# Minibinder variants against a lipocalin-like protein

The target is a lipocalin-like domain-containing protein from Bacteroidota. Its site spans a face of β-strands and the loops and helical residues beside them.

Target sequence: MEKKRLVPKFALLMLSIFLFASCKKDTTGDENAKFKNKNREWVTGNWKQKDLVIAVDVKIAGQKIKAGTSMIALAPLIGQALGSPEIAAAITCTADNIYSFNADGTYKITGCTDLILPVAGNSGTWDLTIYDAVVELISASGDKDPHWINSISSNELNLSLTVEFPGLGAAPLGLILEKQP

Starting binder, 93 residues: SLEDKLREAVKAIFDGDEEKLEEVLEEISNEYPNINAVMKRQEGYYFISISEYDLDNEDAPAHQKAAWVSVSDVEEFDDPDDLYDYVMELLNQ

Backbone model:
């Protein structure tokens, strides 16, 4: 199984293209994906945000915050630390976000996404990349926002992404999604 | 063994050697067709994910473990085997 890990972002895109050609030239009669899994079937659907958590231990305004702490609960502290009630409101606004990943490869997000997806926007296309370990959102302009899969099942989808907070730097967040009927 | 290869991958992270890391992850992919090991750096962190697939049962979910590890935490280790133990501890939570 040929996987390319930890390459520069540019080379990762080119590697995706060449992996299909490389995997199937030599000696086997089977050309295909090296993994059989249900990831695409399980990602497809409508998901409500259950929580948005900090994914690593961090220090905010002199307080040590453990991984797994809800960003919604932290919103007042983050707003105070950054002097920005707007950021606190943006965090709180995500609490009712709905993510639709459609079988035709389109996505739509209803709610407040400026914190989470500053460039991709609330709609576009999605695909699984990096051997189905990443849900990649692609905007109409072609901007790519990778969402790394922490775990996935038929009724829960835990994704992670790195978010830049002005004045606090980048931090990985966990986006915990619950399957909707 | 898969453990030996995973230790090599984590040592490459410890050494800051991304070319070696890519090489070792490709070796894992070649030797262990049921394992997807992802180790990617983004914005001061590594995302580390290890998924085990059941190649004979496409209805079984991938058994996936994942964690983020900060580069600053990596730099505080003096021994790559201690870093490996830390990474495995995070993955097994």
């Amino acid at each position: 199984m040929e996987k390319k890990r930890l390459v520069p972002k540019f080379a990762l895109l080119m590697l995706s293209i060449f992996l299909f050609a490389s995997c199937k030239k030599d000696t086997t009669g089977d050309e295909n994906a090296k993994f059989k899994n249900k990831n695409r079937e399980w990602v497809t659907g409508n998901w409500k945000q259950k929580d948005l958590v900090i994914a690593v231990d961090v220090k905010i305004a002199g307080q040590k915050i453990k991984a797994g702490t809800s960003m919604i609960a932290l919103a007042p502290l983050i707003g105070q630390a950054l002097g920005s009630p707007e950021i606190a409101a943006a965090i709180t606004c995500t609490a009712d976000n709905i993510y639709s990943f459609n079988a035709d490869g389109t996505y739509k997000i209803t709610g407040c996404t400026d914190l989470i997806l500053p460039v991709a926007g609330n709609s576009g296309t999605w695909d699984l990349t990096i051997y189905d370990a990443v849900v990649e959102l692609i905007s109409a302009s072609g901007d790519k926002d990778p969402h790394w899969i922490n775990s996935i099942s038929s009724n829960e989808l835990n994704l992670s992404l790195t978010v830049e907070f002005p004045g606090l730097g980048a931090a990985p967040l966990g986006l915990i999604l619950e399957k909707q009927p | 063994s898969l453990e030996d290869k995973l230790r090599e991958a984590v040592k490459a992270i410890f050494d800051g050697d991304e070319e070696k890391l890519e090489e070792v992850l490709e070796e894992i992919s070649n030797e262990y067709p049921n394992i997807n090991a992802v180790m990617k750096r983004q914005e001061g962190y590594y995302f580390i994910s290890i998924s085990e697939y059941d190649l004979d049962n496409e209805d079984a979910p991938a058994h996936q473990k994942a964690a983020w590890v900060s580069v600053s935490d990596v730099e505080e280790f003096d021994d790559p085997d201690d870093l490996y133990d830390y990474v495995m501890e995070l993955l097994n939570q």

All structures and changes in binding described here are predicted, not measured. Each step modifies the best design so far, called the reference, and is compared with it.

Step 1. Lysine 40 to glutamate reverses a charge in the binder's first strand, where the lysine grazes target Trp148. No effect on affinity is expected, and the reference stands. In a shifted pose, Glu40 rests on target Ile130. Charge seems to matter little here.

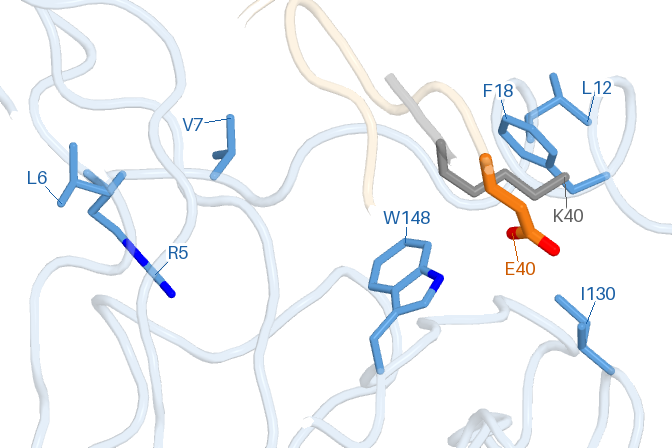
Lysine 40 to glutamate near target Ile130 and Trp148, with the old side chain gray, the new one orange and target residues blue. In every panel, a dashed line is a polar contact in that particular model; the text follows the consensus of the predictions, so the two can differ.

Step 2. Asparagine 30 to histidine changes a second-helix residue with no lasting target contact. With this replacement, predicted affinity stays about level, so it is not kept. The pose moves and His30 only brushes target Lys34, probably too lightly to matter.

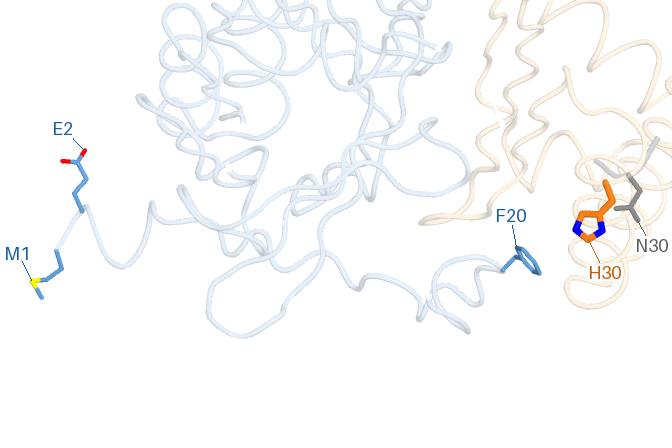
Asparagine 30 to histidine, with target Met1, Glu2 and Phe20.

Step 3. Leucine 25 to phenylalanine comes with asparagine 36 to serine. Leu25, in the second helix, is outside the interface; Asn36, in the first strand, lies against target Phe35 and hydrogen-bonds to the backbone of target Tyr131. The pair weakens predicted binding and is dropped. Phe25 finds no partner, Ser36 merely skims target Lys34, and the binder shifts. Serine may be too short to maintain the asparagine's contacts, though either replacement could be responsible.

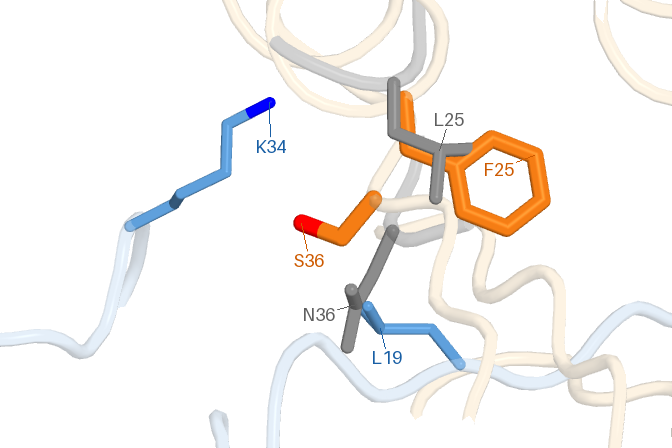
Asparagine 36 to serine and leucine 25 to phenylalanine, with target Leu19 and Lys34 and the old binder overlaid on the new pose.

Step 4. Isoleucine 35 to tryptophan accompanies tyrosine 45 to isoleucine. Binder Ile35, in the first strand, grazes target Phe35, while Tyr45, in the second, sits against target Val56, Ala171 and Pro172. The result is predicted to be a far looser binder than the reference and is discarded. It cannot be placed reliably on the target. Both the lost ring and the added bulk are plausible causes.

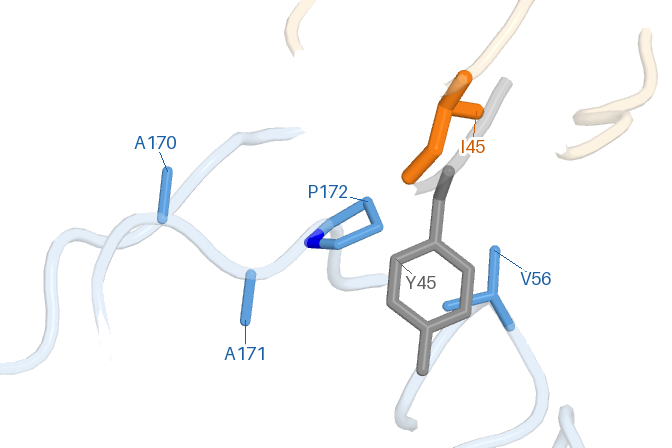
Tyrosine 45 to isoleucine, with target Val56, Ala171 and Pro172.

Step 5. Tyrosine 45 to leucine, alone, alters that same contact with target Val56, Ala171 and Pro172. The expected effect on affinity is strongly detrimental, so tyrosine stays. Again no dependable pose emerges. This nonpolar patch appears to need the reach or flat face of a ring, which leucine and isoleucine both lack.

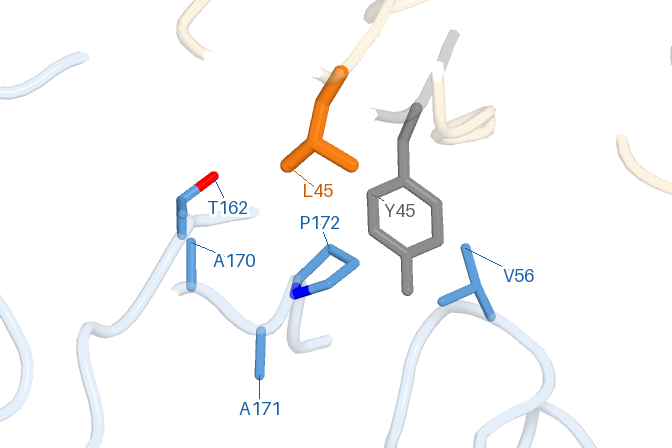
Tyrosine 45 to leucine, with target Val56, Thr162, Ala171 and Pro172.

Step 6. Asparagine 36 to phenylalanine and methionine 39 to leucine both fall in the first strand. Asn36 engages target Phe35 and Tyr131; Met39 has no regular partner. With these replacements, predicted affinity decreases, and neither is retained. Phe36 touches a wider patch, including target Phe35, Ile130 and Tyr131, and Leu39 forms a backbone hydrogen bond with target Phe20. However, the pose shifts and binder Val38 leaves target Ile130, so the added contacts may displace more useful ones.

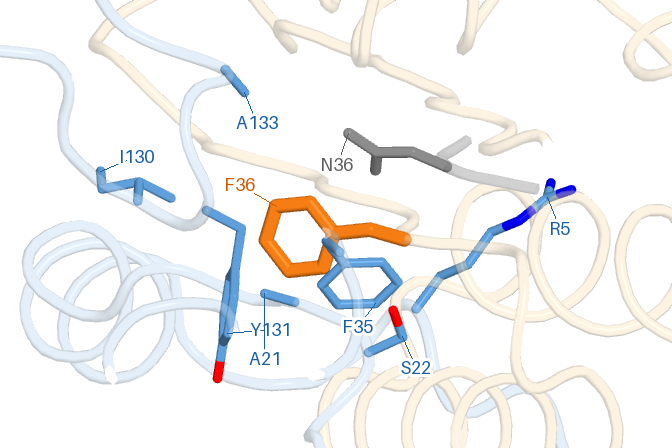
Asparagine 36 to phenylalanine, with target Phe35, Ile130 and Tyr131.

Step 7. Leucine 21 to glutamate, in the second helix, joins alanine 37 to tyrosine, in the first strand. Neither original residue consistently touches the target. The pair greatly weakens predicted binding and is dropped. With no reliable pose, contacts offer no explanation; the added charge or bulk may disturb the binder's own fold.

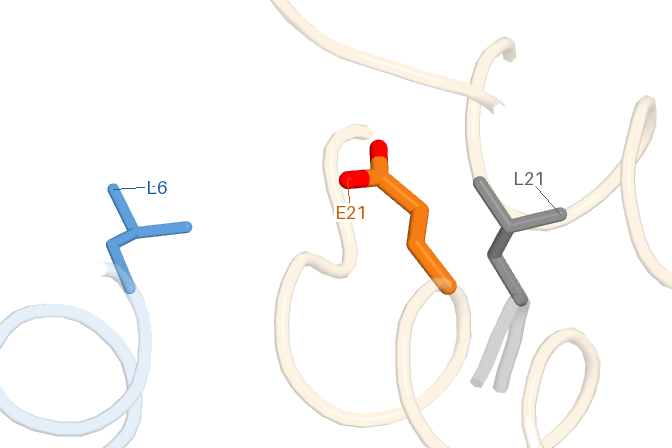
Leucine 21 to glutamate, with target Leu6.

Step 8. Glutamine 42 to valine changes a first-strand residue resting on target Thr162. The variant is modelled as a tighter binder and becomes the reference. In an adjusted pose, Val42 meets target Trp148 and binder Val38 gains target Ala133. Valine favors strands and offers a nonpolar surface to the indole ring, which likely accounts for the gain.

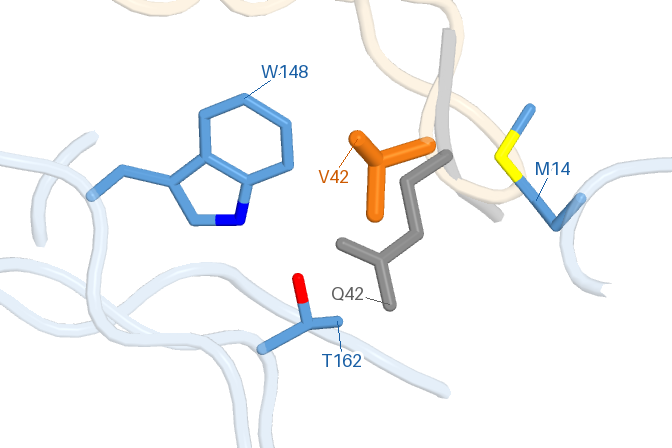
Glutamine 42 to valine, with target Trp148 and Thr162 and the old binder overlaid on the new pose.

Step 9. Serine 29 to leucine is paired with asparagine 36 to valine. Ser29, in the second helix, hydrogen-bonds to target Asn32, and Asn36 touches target Tyr131 and bonds to its backbone. The computed effect on affinity is strongly beneficial, and both carry forward. Leu29 and Val36 lie against target Tyr131. As the pose shifts, binder Tyr53 gains a hydrogen bond to target Asn39, and binder Asp59 a salt bridge with target Lys38. Nonpolar cover on the target tyrosine may outweigh the lost hydrogen bonds, but neither replacement can be credited alone.

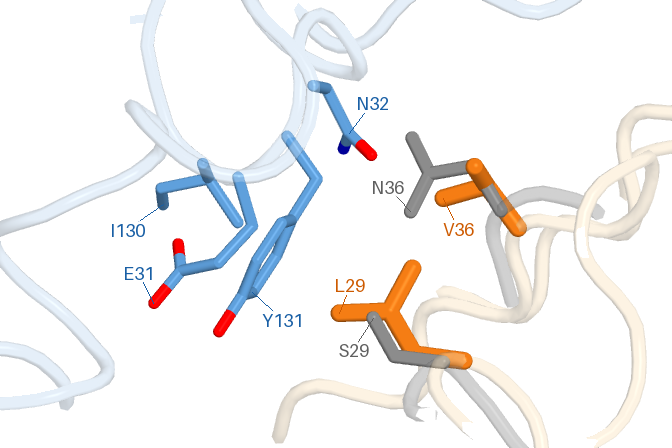
Serine 29 to leucine and asparagine 36 to valine, with target Asn32, Ile130 and Tyr131.

Step 10. Alanine 62 to proline comes with glutamine 64 to threonine. Ala62, in a loop, has no stable contact; Gln64, in the third strand, touches target Ser151 and hydrogen-bonds to the backbone of target Ile152. With both replaced, affinity is expected to increase, and this becomes the reference. Pro62 rests on target Trp42, Thr64 meets target Asn150, and binder Glu43 gains a hydrogen bond to target Thr162. Proline may stiffen the loop while threonine suits the strand; their shares are unresolved.

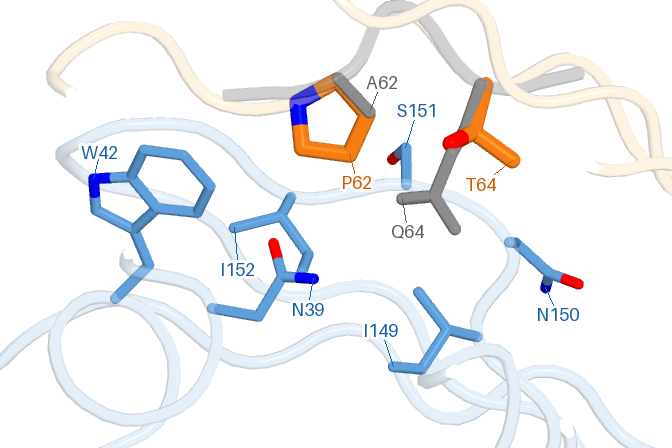
Alanine 62 to proline and glutamine 64 to threonine, with target Trp42, Asn150, Ser151 and Ile152.

Step 11. Isoleucine 28 to leucine accompanies lysine 40 to arginine. Ile28, in the second helix, is off the interface, while Lys40 now lies across target Ile130 and Trp148. The pair leaves predicted binding essentially unchanged and is not adopted. Leu28 remains uninvolved and Arg40 keeps only target Trp148, again suggesting that position 40 is tolerant.

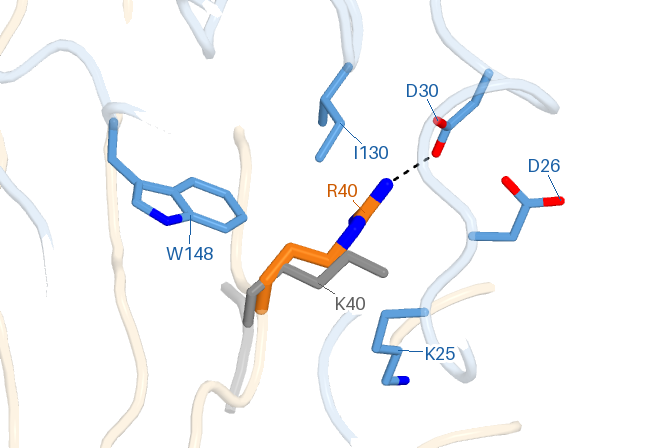
Lysine 40 to arginine, with target Ile130 and Trp148.

Step 12. Alanine 60 to serine joins tryptophan 68 to methionine. Loop residue Ala60 grazes target Trp42. Trp68, in the third strand, covers target Trp148, Ser160, Thr162 and Pro172, hydrogen-bonding to the serine. The variant is a looser binder in the prediction and is set aside. Ser60 still grazes its partner, while Met68 only brushes target Val56, Ser160 and Pro172. Losing the broad indole is the likelier cause.

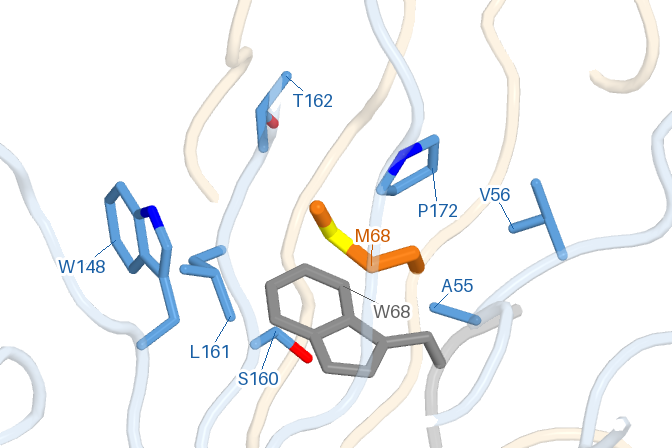
Tryptophan 68 to methionine, with target Trp148, Ser160, Thr162 and Pro172.

Step 13. Leucine 29 to asparagine comes with phenylalanine 47 to serine. Leu29 rests on target Tyr131, and Phe47, in the second strand, on target Trp148. The predicted effect on affinity is severely detrimental, so the reference holds. Both new residues retain those partners in a shifted pose, and Asn29 adds a backbone hydrogen bond to target Lys34. Small polar groups probably cover these aromatic rings poorly, though the two effects cannot be separated.

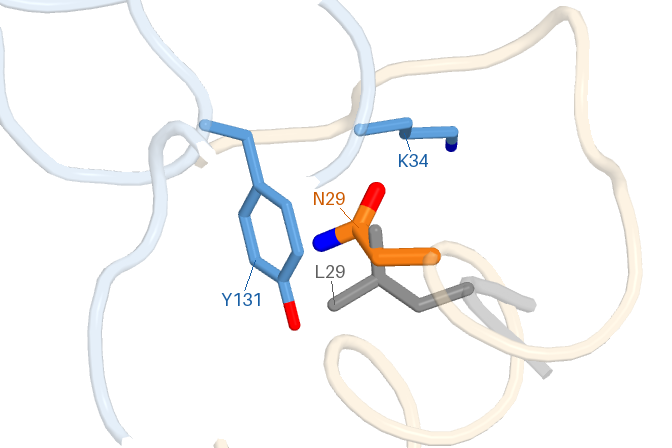
Leucine 29 to asparagine, with target Lys34 and Tyr131.

Step 14. Glutamate 22 to alanine is paired with tyrosine 53 to phenylalanine. Glu22, in the second helix, has no persistent contact; loop residue Tyr53 touches target Phe35 and hydrogen-bonds to target Asn39. With this pair, modelled affinity falls, and neither is kept. The pose moves, leaving Phe53 against target Phe35 and Lys38 without the hydrogen bond. The missing hydroxyl is a plausible reason.

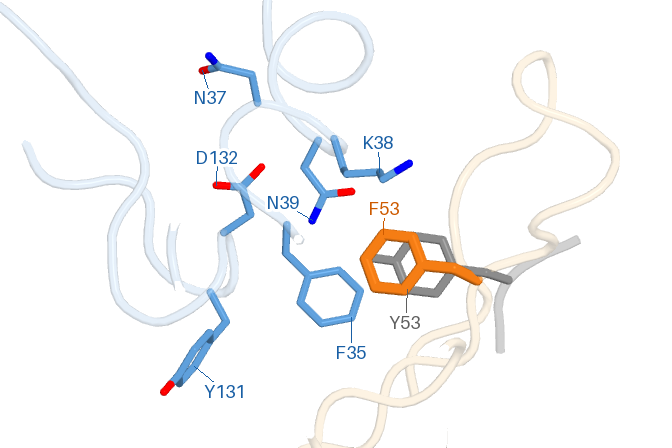
Tyrosine 53 to phenylalanine, with target Phe35, Lys38 and Asn39.

Step 15. Alanine 60 to leucine accompanies threonine 64 to glutamine. Ala60 skims target Trp42, and Thr64 sits against target Asn150. Together they sharply weaken predicted binding and are rejected. Leu60 gains no contact. Gln64 hydrogen-bonds to the backbone of target Ile149, but binder Glu43 and Trp68 lose their bonds to target Thr162 and Ser160, respectively. Either larger side chain might unsettle the fit along the strands.

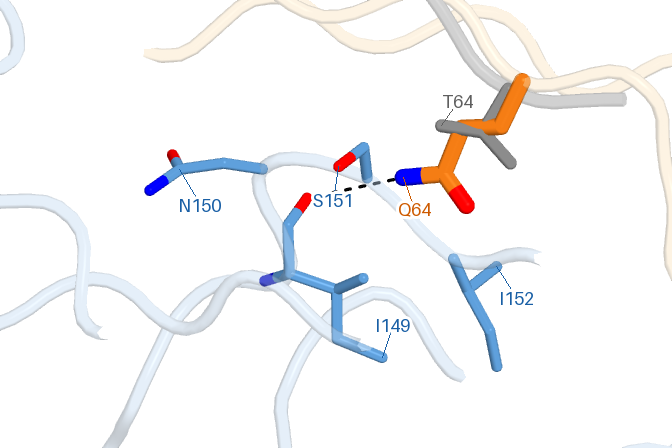
Threonine 64 to glutamine, with target Ile149, Asn150, Ser151 and Ile152.

Step 16. Alanine 66 to phenylalanine and tryptophan 68 to asparagine share the third strand. Ala66 meets target Asn150, and Trp68 spans target Trp148, Ser160, Thr162 and Pro172. The resulting binder is predicted to be much looser than the reference and is dropped. Phe66 reaches no new partner, and Asn68 touches only target Val56 and Pro172. This fits a need for the indole, although crowding at position 66 may contribute.

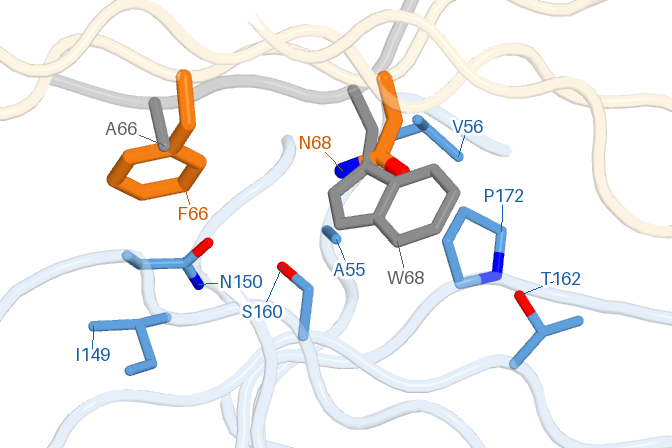
Tryptophan 68 to asparagine and alanine 66 to phenylalanine, with target Val56, Asn150, Ser160 and Pro172.

The best design is the reference from step 10, carrying Leu29, Val36, Val42, Pro62 and Thr64. It is predicted to bind far more tightly than the start.

Final sequence: SLEDKLREAVKAIFDGDEEKLEEVLEEILNEYPNIVAVMKRVEGYYFISISEYDLDNEDAPPHTKAAWVSVSDVEEFDDPDDLYDYVMELLNQ

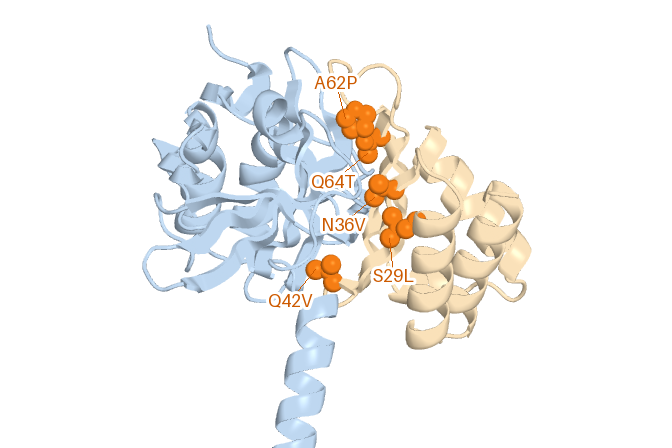
The final complex, with the target pale blue, the binder pale orange and side chains that differ from the start as orange spheres.

The predictions favor nonpolar cover for the target's aromatic residues: binder Leu29 on target Tyr131, binder Val42 and Phe47 on target Trp148, and binder Pro61 and Pro62 on target Trp42. Binder Val36 is favored in company with Leu29. They also favor large rings at binder Tyr45 and Trp68 around target Pro172, a hydrogen-bonding tyrosine at 53, and compact residues at 64 and 66 over target Asn150. Position 40 tolerates either charge. The clearest thing to avoid is leucine or a similar side chain at 45. Paired replacements also argue against shrinking Trp68, small polar residues at 29 and 47, serine or phenylalanine at 36, enlarging Ala60, and adding charge at 21 or bulk at 37.